# Designing a minibinder for a Bacillales rubrerythrin diiron-binding domain-containing protein

Target sequence: MQYYLRQSSENTEIVDELTKAINGEYSAIHCYEQLANQSPNTEINNRILEIRNDEIRHYQTFSHLYASLTGNQPSPKQTEQCAADFRSGILASFKDEQETVDFYYEIARKTNNPVIREAFTQAAADEQNHAVWFLYFMNRH

Starting binder sequence: RSDRRLLRQRMRRYERALPILERIYRRSSPSSDGSGFGDNSEFQAAVRRVMRRIRARMEFIRRLL

In silico complex, binder last:
Amino acid sequence: MQYYLRQSSENTEIVDELTKAINGEYSAIHCYEQLANQSPNTEINNRILEIRNDEIRHYQTFSHLYASLTGNQPSPKQTEQCAADFRSGILASFKDEQETVDFYYEIARKTNNPVIREAFTQAAADEQNHAVWFLYFMNRH
Amino acid sequence: RSDRRLLRQRMRRYERALPILERIYRRSSPSSDGSGFGDNSEFQAAVRRVMRRIRARMEFIRRLL
């Protein structure tokens, strides 16, 4: 009984975590497009679009994992409003990226599924790299 | 048996990021000009936190390699 309930609870938890991750990536895909369009020059625009491409890949990976576990496609929602201007957007993006690093590493630490662990470990590493770029942009602009 | 190629790739990214962060930290030295920018000490604290996280991650990866 308890073993079965534990396994069921663990599957429910990872599905909830995937849902939050998918919504976060979906929001980032939209907000980083807007942020790139607000960029002060081509170098920053290109870098933000490269960061956004990572978020697209994360979204696709997590959506595949979600479907594998549930039999259903996710229904992503934009969960946050995008910042109104470039400076506030860069600050919000940095904060979101650092929070996401912690969230993804915690998922990777908790799971017994090696495919899920590697997906979130790589995504967390990507998000940490993004946070460095957003700090760089804040220093320059 | 971790994927050593991915671990080395992550390590190289961190090795490139640390000098950038150290430069950003030094260039944001406390000054009387806080106008138009949030508290400069808050920015420096954020940079230090990121550097600490990266160094901790590098140490973790180093033990796996």

All structures, and all judgments of whether a mutation strengthened, weakened or preserved binding, were computed rather than measured.

## Polar contacts on the binder's first helix

Once Arg10Lys/Ile54Asp was introduced, the binder was predicted to hold the target far more loosely. Arg10 had formed a salt bridge with target Glu118, hydrogen-bonded to Gln122 and lain against Ala125, while Ile54, on the second helix, had rested on target Gln128. Lysine keeps the charge but offers fewer hydrogen bonds, and aspartate puts charge into a packing site. No reliable complex emerged to show which mattered.

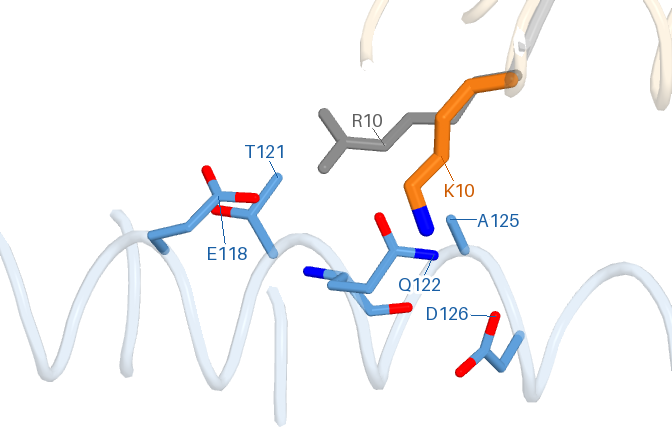
Arg10Lys overlaid on the earlier pose near target Glu118 and Gln122, with the old side chain gray, the new one orange and target residues blue. Here and below, any dashes link polar atoms that lie close in one sampled model; the text counts only contacts that most of the models share.

The Arg13Met candidate was computed to lower affinity sharply, and its placement became uncertain. Methionine cannot reproduce arginine's salt bridge to target Asp126, on which the starting design probably depended.

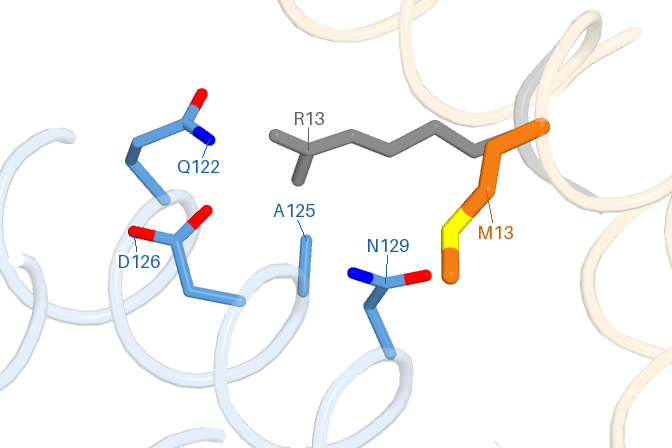
Arg13Met overlaid on the earlier pose near target Asp126.

The binder bearing Arg10Leu/Ile54Asn fell far short of the starting design in the predictions, with no dependable pose. Leucine cannot make arginine's polar bonds to target Glu118 and Gln122, and asparagine offers Gln128 less nonpolar surface than isoleucine. Either could have been responsible.

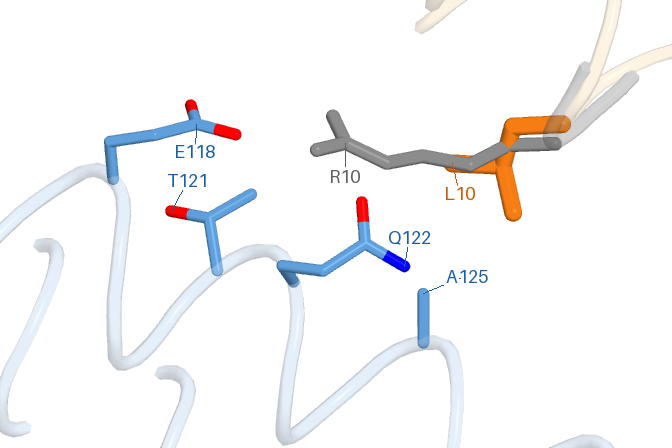
Arg10Leu overlaid on the earlier pose near target Glu118 and Gln122.

Introducing Arg13Ser/Ile20Leu brought a steep decline in predicted binding and left the docking unresolved. Ile20 had only grazed target Tyr136. Losing the bridge to target Asp126 was the likelier cause, given the Arg13Met result.

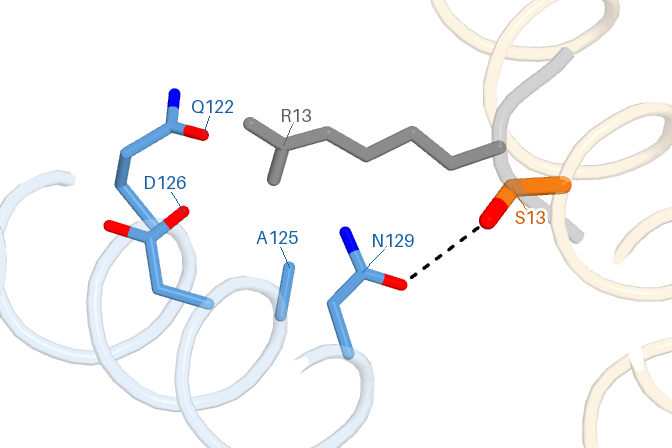
Arg13Ser near target Asp126 and Asn129.

## The nonpolar patch and its borders

With Arg10Asn/Val47Phe, the modelled grip was much worse and no position could be trusted. Short, neutral asparagine could not replace the salt bridge to target Glu118, and phenylalanine may have been too large where valine had met target Leu135.

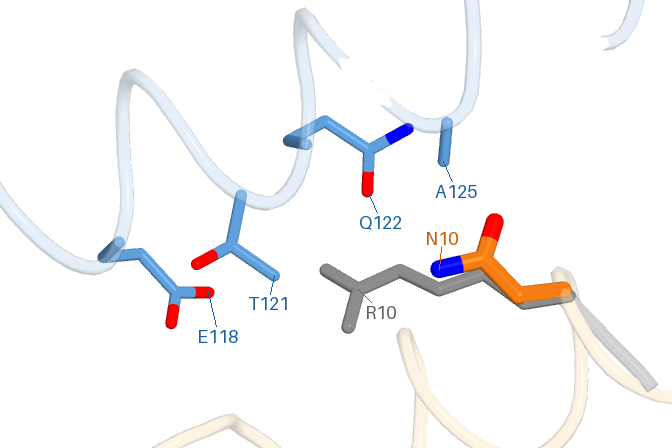
Arg10Asn near target Glu118 and Gln122.

Under Tyr14Gln/Val50Tyr, predicted affinity dropped heavily, again without a credible pose. Tyr14 had brushed target Tyr105, Ala125 and Gln128, whereas Val50 had nestled against target Phe94 and Leu135. Crowding there by tyrosine was plausible, but was not tested alone.

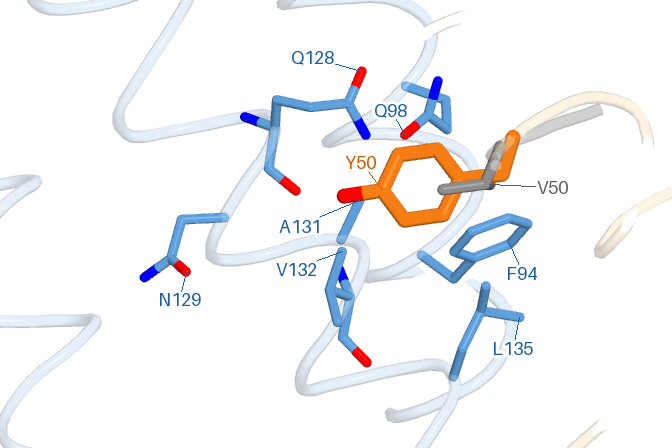
Val50Tyr overlaid on the earlier pose near target Phe94 and Leu135.

Once Phe43Leu was in place, the binder was expected to bind about as before. Phenylalanine had leaned on target Met138 and Asn139, while the smaller leucine merely skimmed Leu135 and Asn139. The ring was apparently dispensable here, and the starting design was retained.

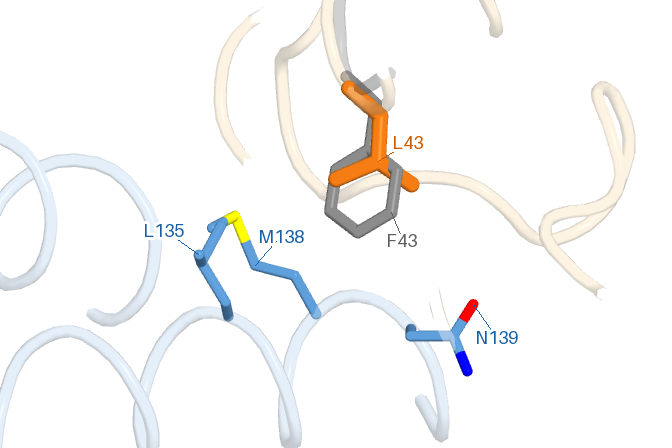
Phe43Leu near target Leu135, Met138 and Asn139.

The Arg10Glu/Phe37Ala candidate was classed as lowering predicted affinity. Glu10 hydrogen-bonded to target Tyr105 and still met Ala125, but the bonds to Glu118 and Gln122 were gone. In the binder's loop, Ala37 lost a faint contact with target Met138. Binder Asp3 also lay near target Glu118, so repulsion between acids may have contributed.

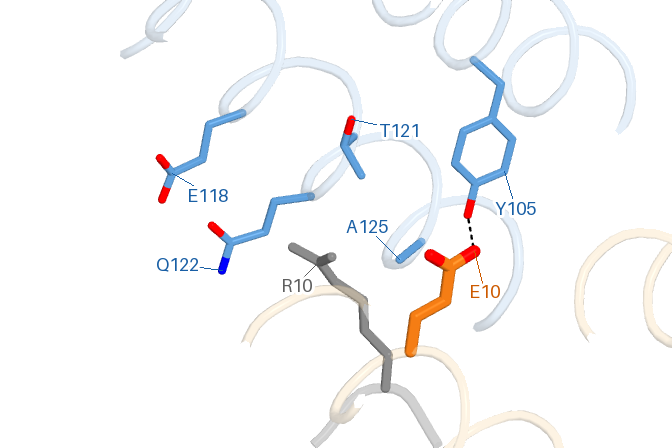
Arg10Glu near target Tyr105, Glu118 and Gln122.

The binder bearing Ala17Tyr greatly underperformed the starting design in the calculations. Tyrosine kept alanine's contact with target Val132 and added a hydrogen bond to Asn129, but binder Phe43 came away from target Met138 and Asn139, and binder Asp3 sat near Glu118. The large ring probably disturbed the fit elsewhere.

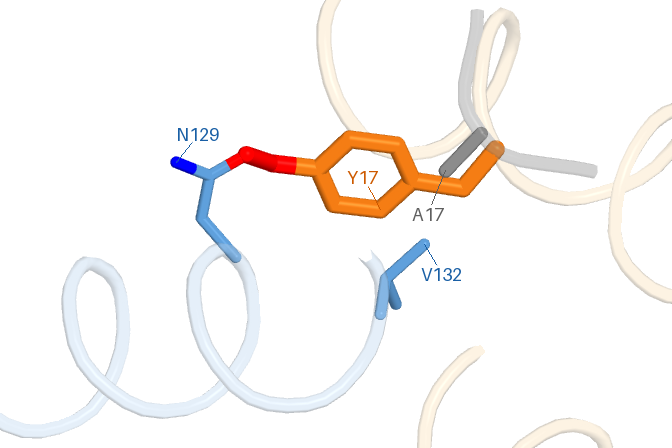
Ala17Tyr near target Asn129 and Val132.

Introducing Ala46Met improved predicted binding. From the second helix, alanine had reached only target Phe94, while methionine also reached Leu91 and Met138. Its flexible, nonpolar chain evidently filled vacant space on this hydrophobic patch. This candidate became the best design so far.

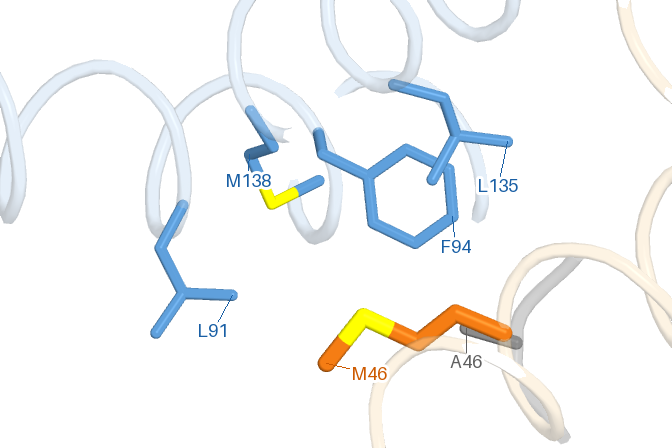
Ala46Met among target Leu91, Phe94, Leu135 and Met138.

## The loop and flanking helical positions

With Leu6Arg/Ser35Ala, the modelled grip was about the same. Leu6 had grazed target Glu118 and Gln122, and arginine formed a salt bridge with Glu118. In the loop, Ala35 brushed target Arg87, Met138 and His141, where serine had made no lasting contact. These additions brought no evident gain, and neither mutation was kept.

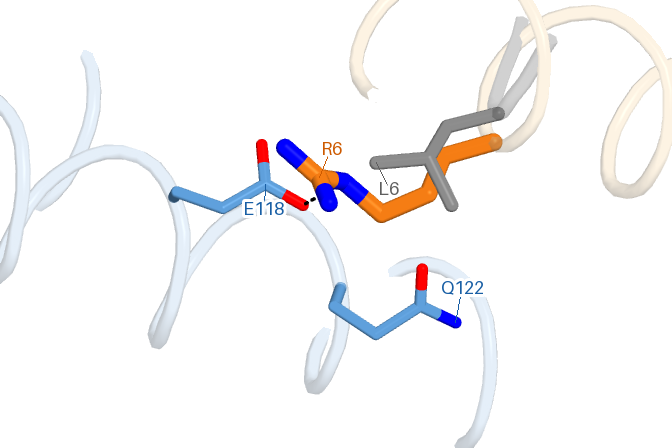
Leu6Arg near target Glu118 and Gln122.

Under Phe43Ile/Arg57Ile, computed affinity went down steeply. Ile57 still lay against target Tyr105, as arginine had, but Ile43 lost hold of target Met138 and Asn139. A new salt bridge from binder Arg49 to target Asp102 did not compensate. Since leucine had been tolerated at position 43, isoleucine's branching near the backbone may have mattered, although position 57 could share the blame.

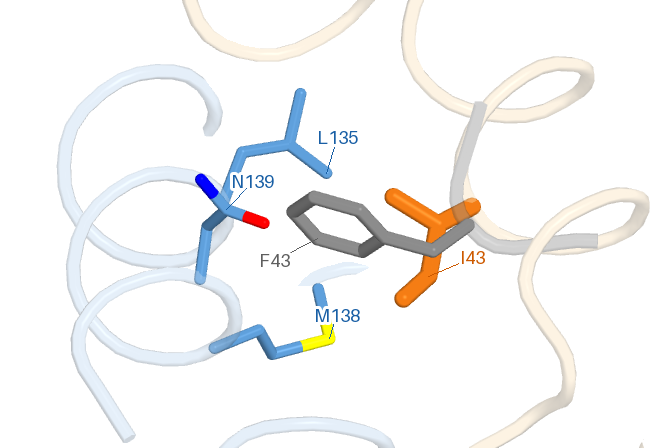
Phe43Ile near target Leu135, Met138 and Asn139.

Once Tyr14His was introduced, the binder was predicted to bind as before. Histidine gave up the light contacts with target Tyr105, Ala125 and Gln128, suggesting that they contributed little. Binder Met46 also reached target Leu135, but the mutation was not retained.

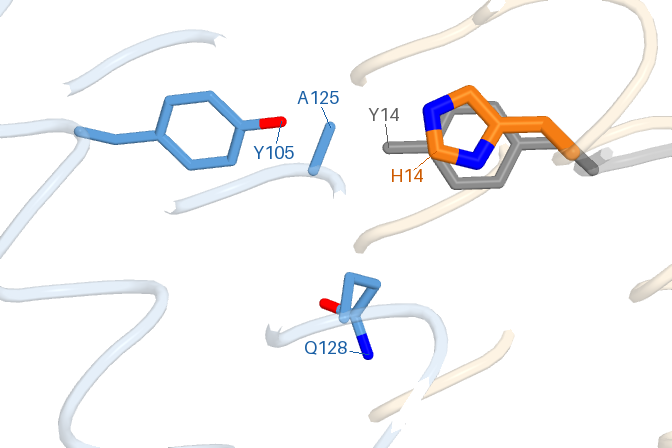
Tyr14His near target Tyr105, Ala125 and Gln128.

The Gly38Thr/Phe43Tyr candidate was computed to enhance affinity and became the best design so far. Tyr43 preserved the contacts with target Met138 and Asn139, packed against Leu135 and hydrogen-bonded to its backbone. Binder Ile24 and Met46 also met Leu135, and binder Arg53 bonded to target Gln98. The new hydroxyl offered a plausible explanation, but loop position 38, without steady contact before or after, could have acted indirectly.

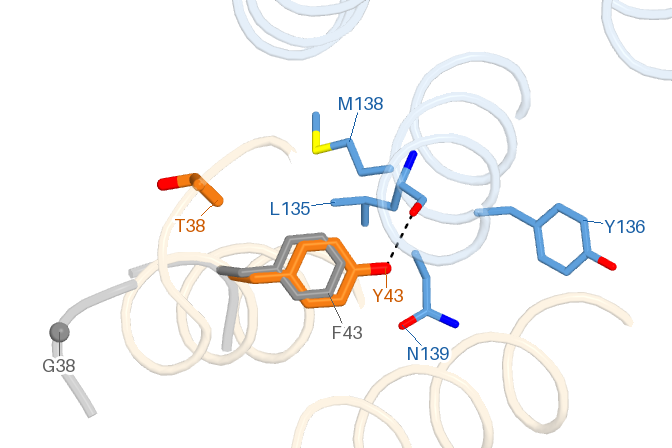
Gly38Thr/Phe43Tyr, with target Leu135, Tyr136, Met138 and Asn139.

## Side chains facing the target's acidic residues and Tyr105

The binder bearing Arg13Met/Gln44Leu was predicted to underperform the best design so far. The pose shifted, and Met13, lacking the bridge to target Asp126, settled against Val132, Trp133 and Tyr136. Binder Arg10 abandoned target Glu118 and Gln122 for Asp126. Position 44 made no steady contact in either form, so the missing bridge may have allowed the slippage.

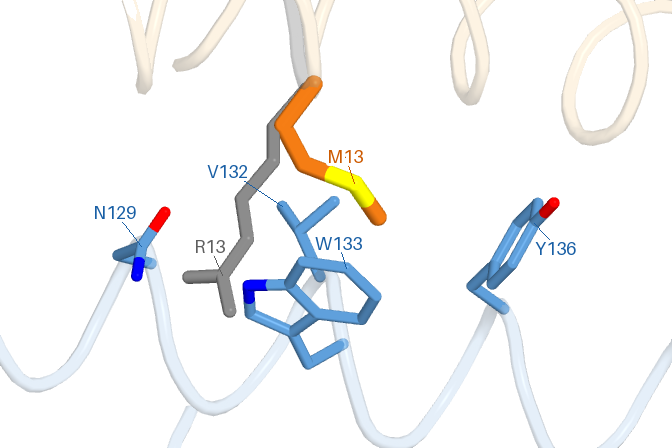
Arg13Met near target Val132, Trp133 and Tyr136, with the old binder overlaid on the new pose.

Introducing Leu6Arg/Arg57Gln produced no real shift in predicted binding, and the pair was set aside. Arg6 again turned a glancing contact into a salt bridge with target Glu118. Gln57 kept arginine's packing against target Tyr105 and added a hydrogen bond, suggesting that position 57 did not require a charge.

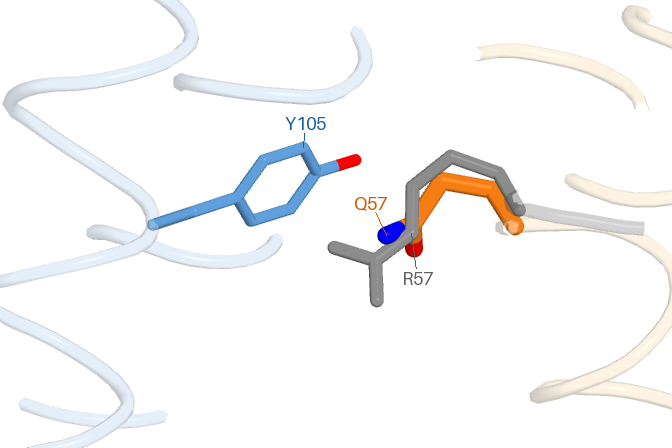
Arg57Gln beside target Tyr105.

With Arg49Tyr/Arg57Gln, the modelled grip was better, making this the best design so far. Arg49 had lacked a steady partner, whereas tyrosine lay across target Gln98 and Asp102 and hydrogen-bonded to the latter. Gln57 stayed against target Tyr105. Binder Arg53 lost its bond to Gln98, but binder Tyr14, Thr38 and Glu42 gained contacts with target Gln128, Leu91 and Lys95, respectively. Tyr49 was the likelier contributor, though it was never tested alone.

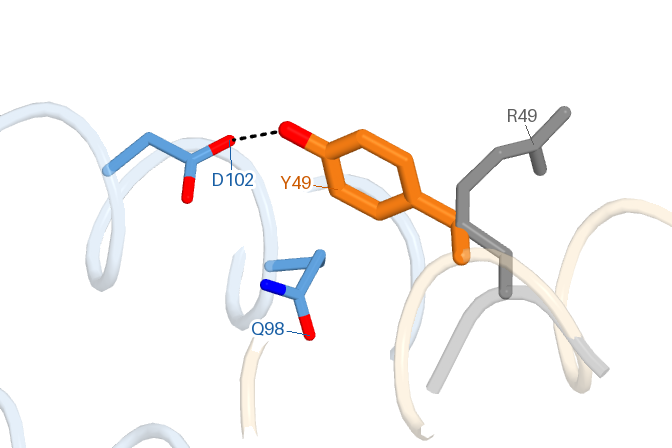
Arg49Tyr beside target Gln98 and Asp102.

Under Arg13Met alone, predicted affinity now held steady, and the mutation was not kept. Methionine traded the salt bridge to target Asp126 for packing against Ala125 and Asn129. The same mutation had been very costly in the starting design, so the contacts accumulated since then had probably reduced reliance on that bridge.

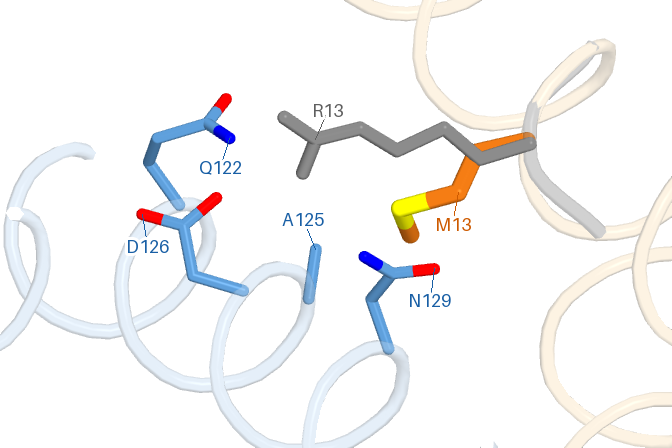
Arg13Met near target Ala125, Asp126 and Asn129.

## What the target asks of a binder

The best design overall carried Gly38Thr/Phe43Tyr/Ala46Met/Arg49Tyr/Arg57Gln. It had a confidently modelled interface and was predicted to bind far better than the starting design.

Final binder sequence: RSDRRLLRQRMRRYERALPILERIYRRSSPSSDGSGFTDNSEYQAMVRYVMRRIRAQMEFIRRLL

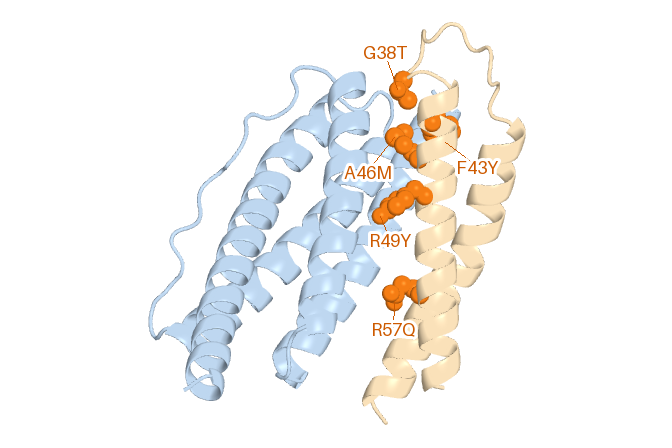
The final complex, with the target pale blue, the binder pale orange and side chains that differ from the start as orange spheres.

The predictions favored covering the target's Leu91, Phe94, Leu135 and Met138 with a long, flexible nonpolar side chain at binder position 46, beside compact valines at 47 and 50. Around this patch, the favored designs had tyrosines that both packed and hydrogen-bonded, at 43 to the target's Leu135 backbone and at 49 to its Asp102. Position 57 could meet target Tyr105 with either arginine or glutamine.

The predictions also favored binder arginines facing target acids: Arg10 with Glu118, Arg53 with Asp102, and Arg13 with Asp126, the last mattering less in the final design. They argued against a large ring at binder position 17, opposite target Val132. Replacing Arg10, placing rings at 47 or 50, making 54 polar and pairing isoleucines at 43 and 57 were also disfavored, although that evidence came only from double mutations.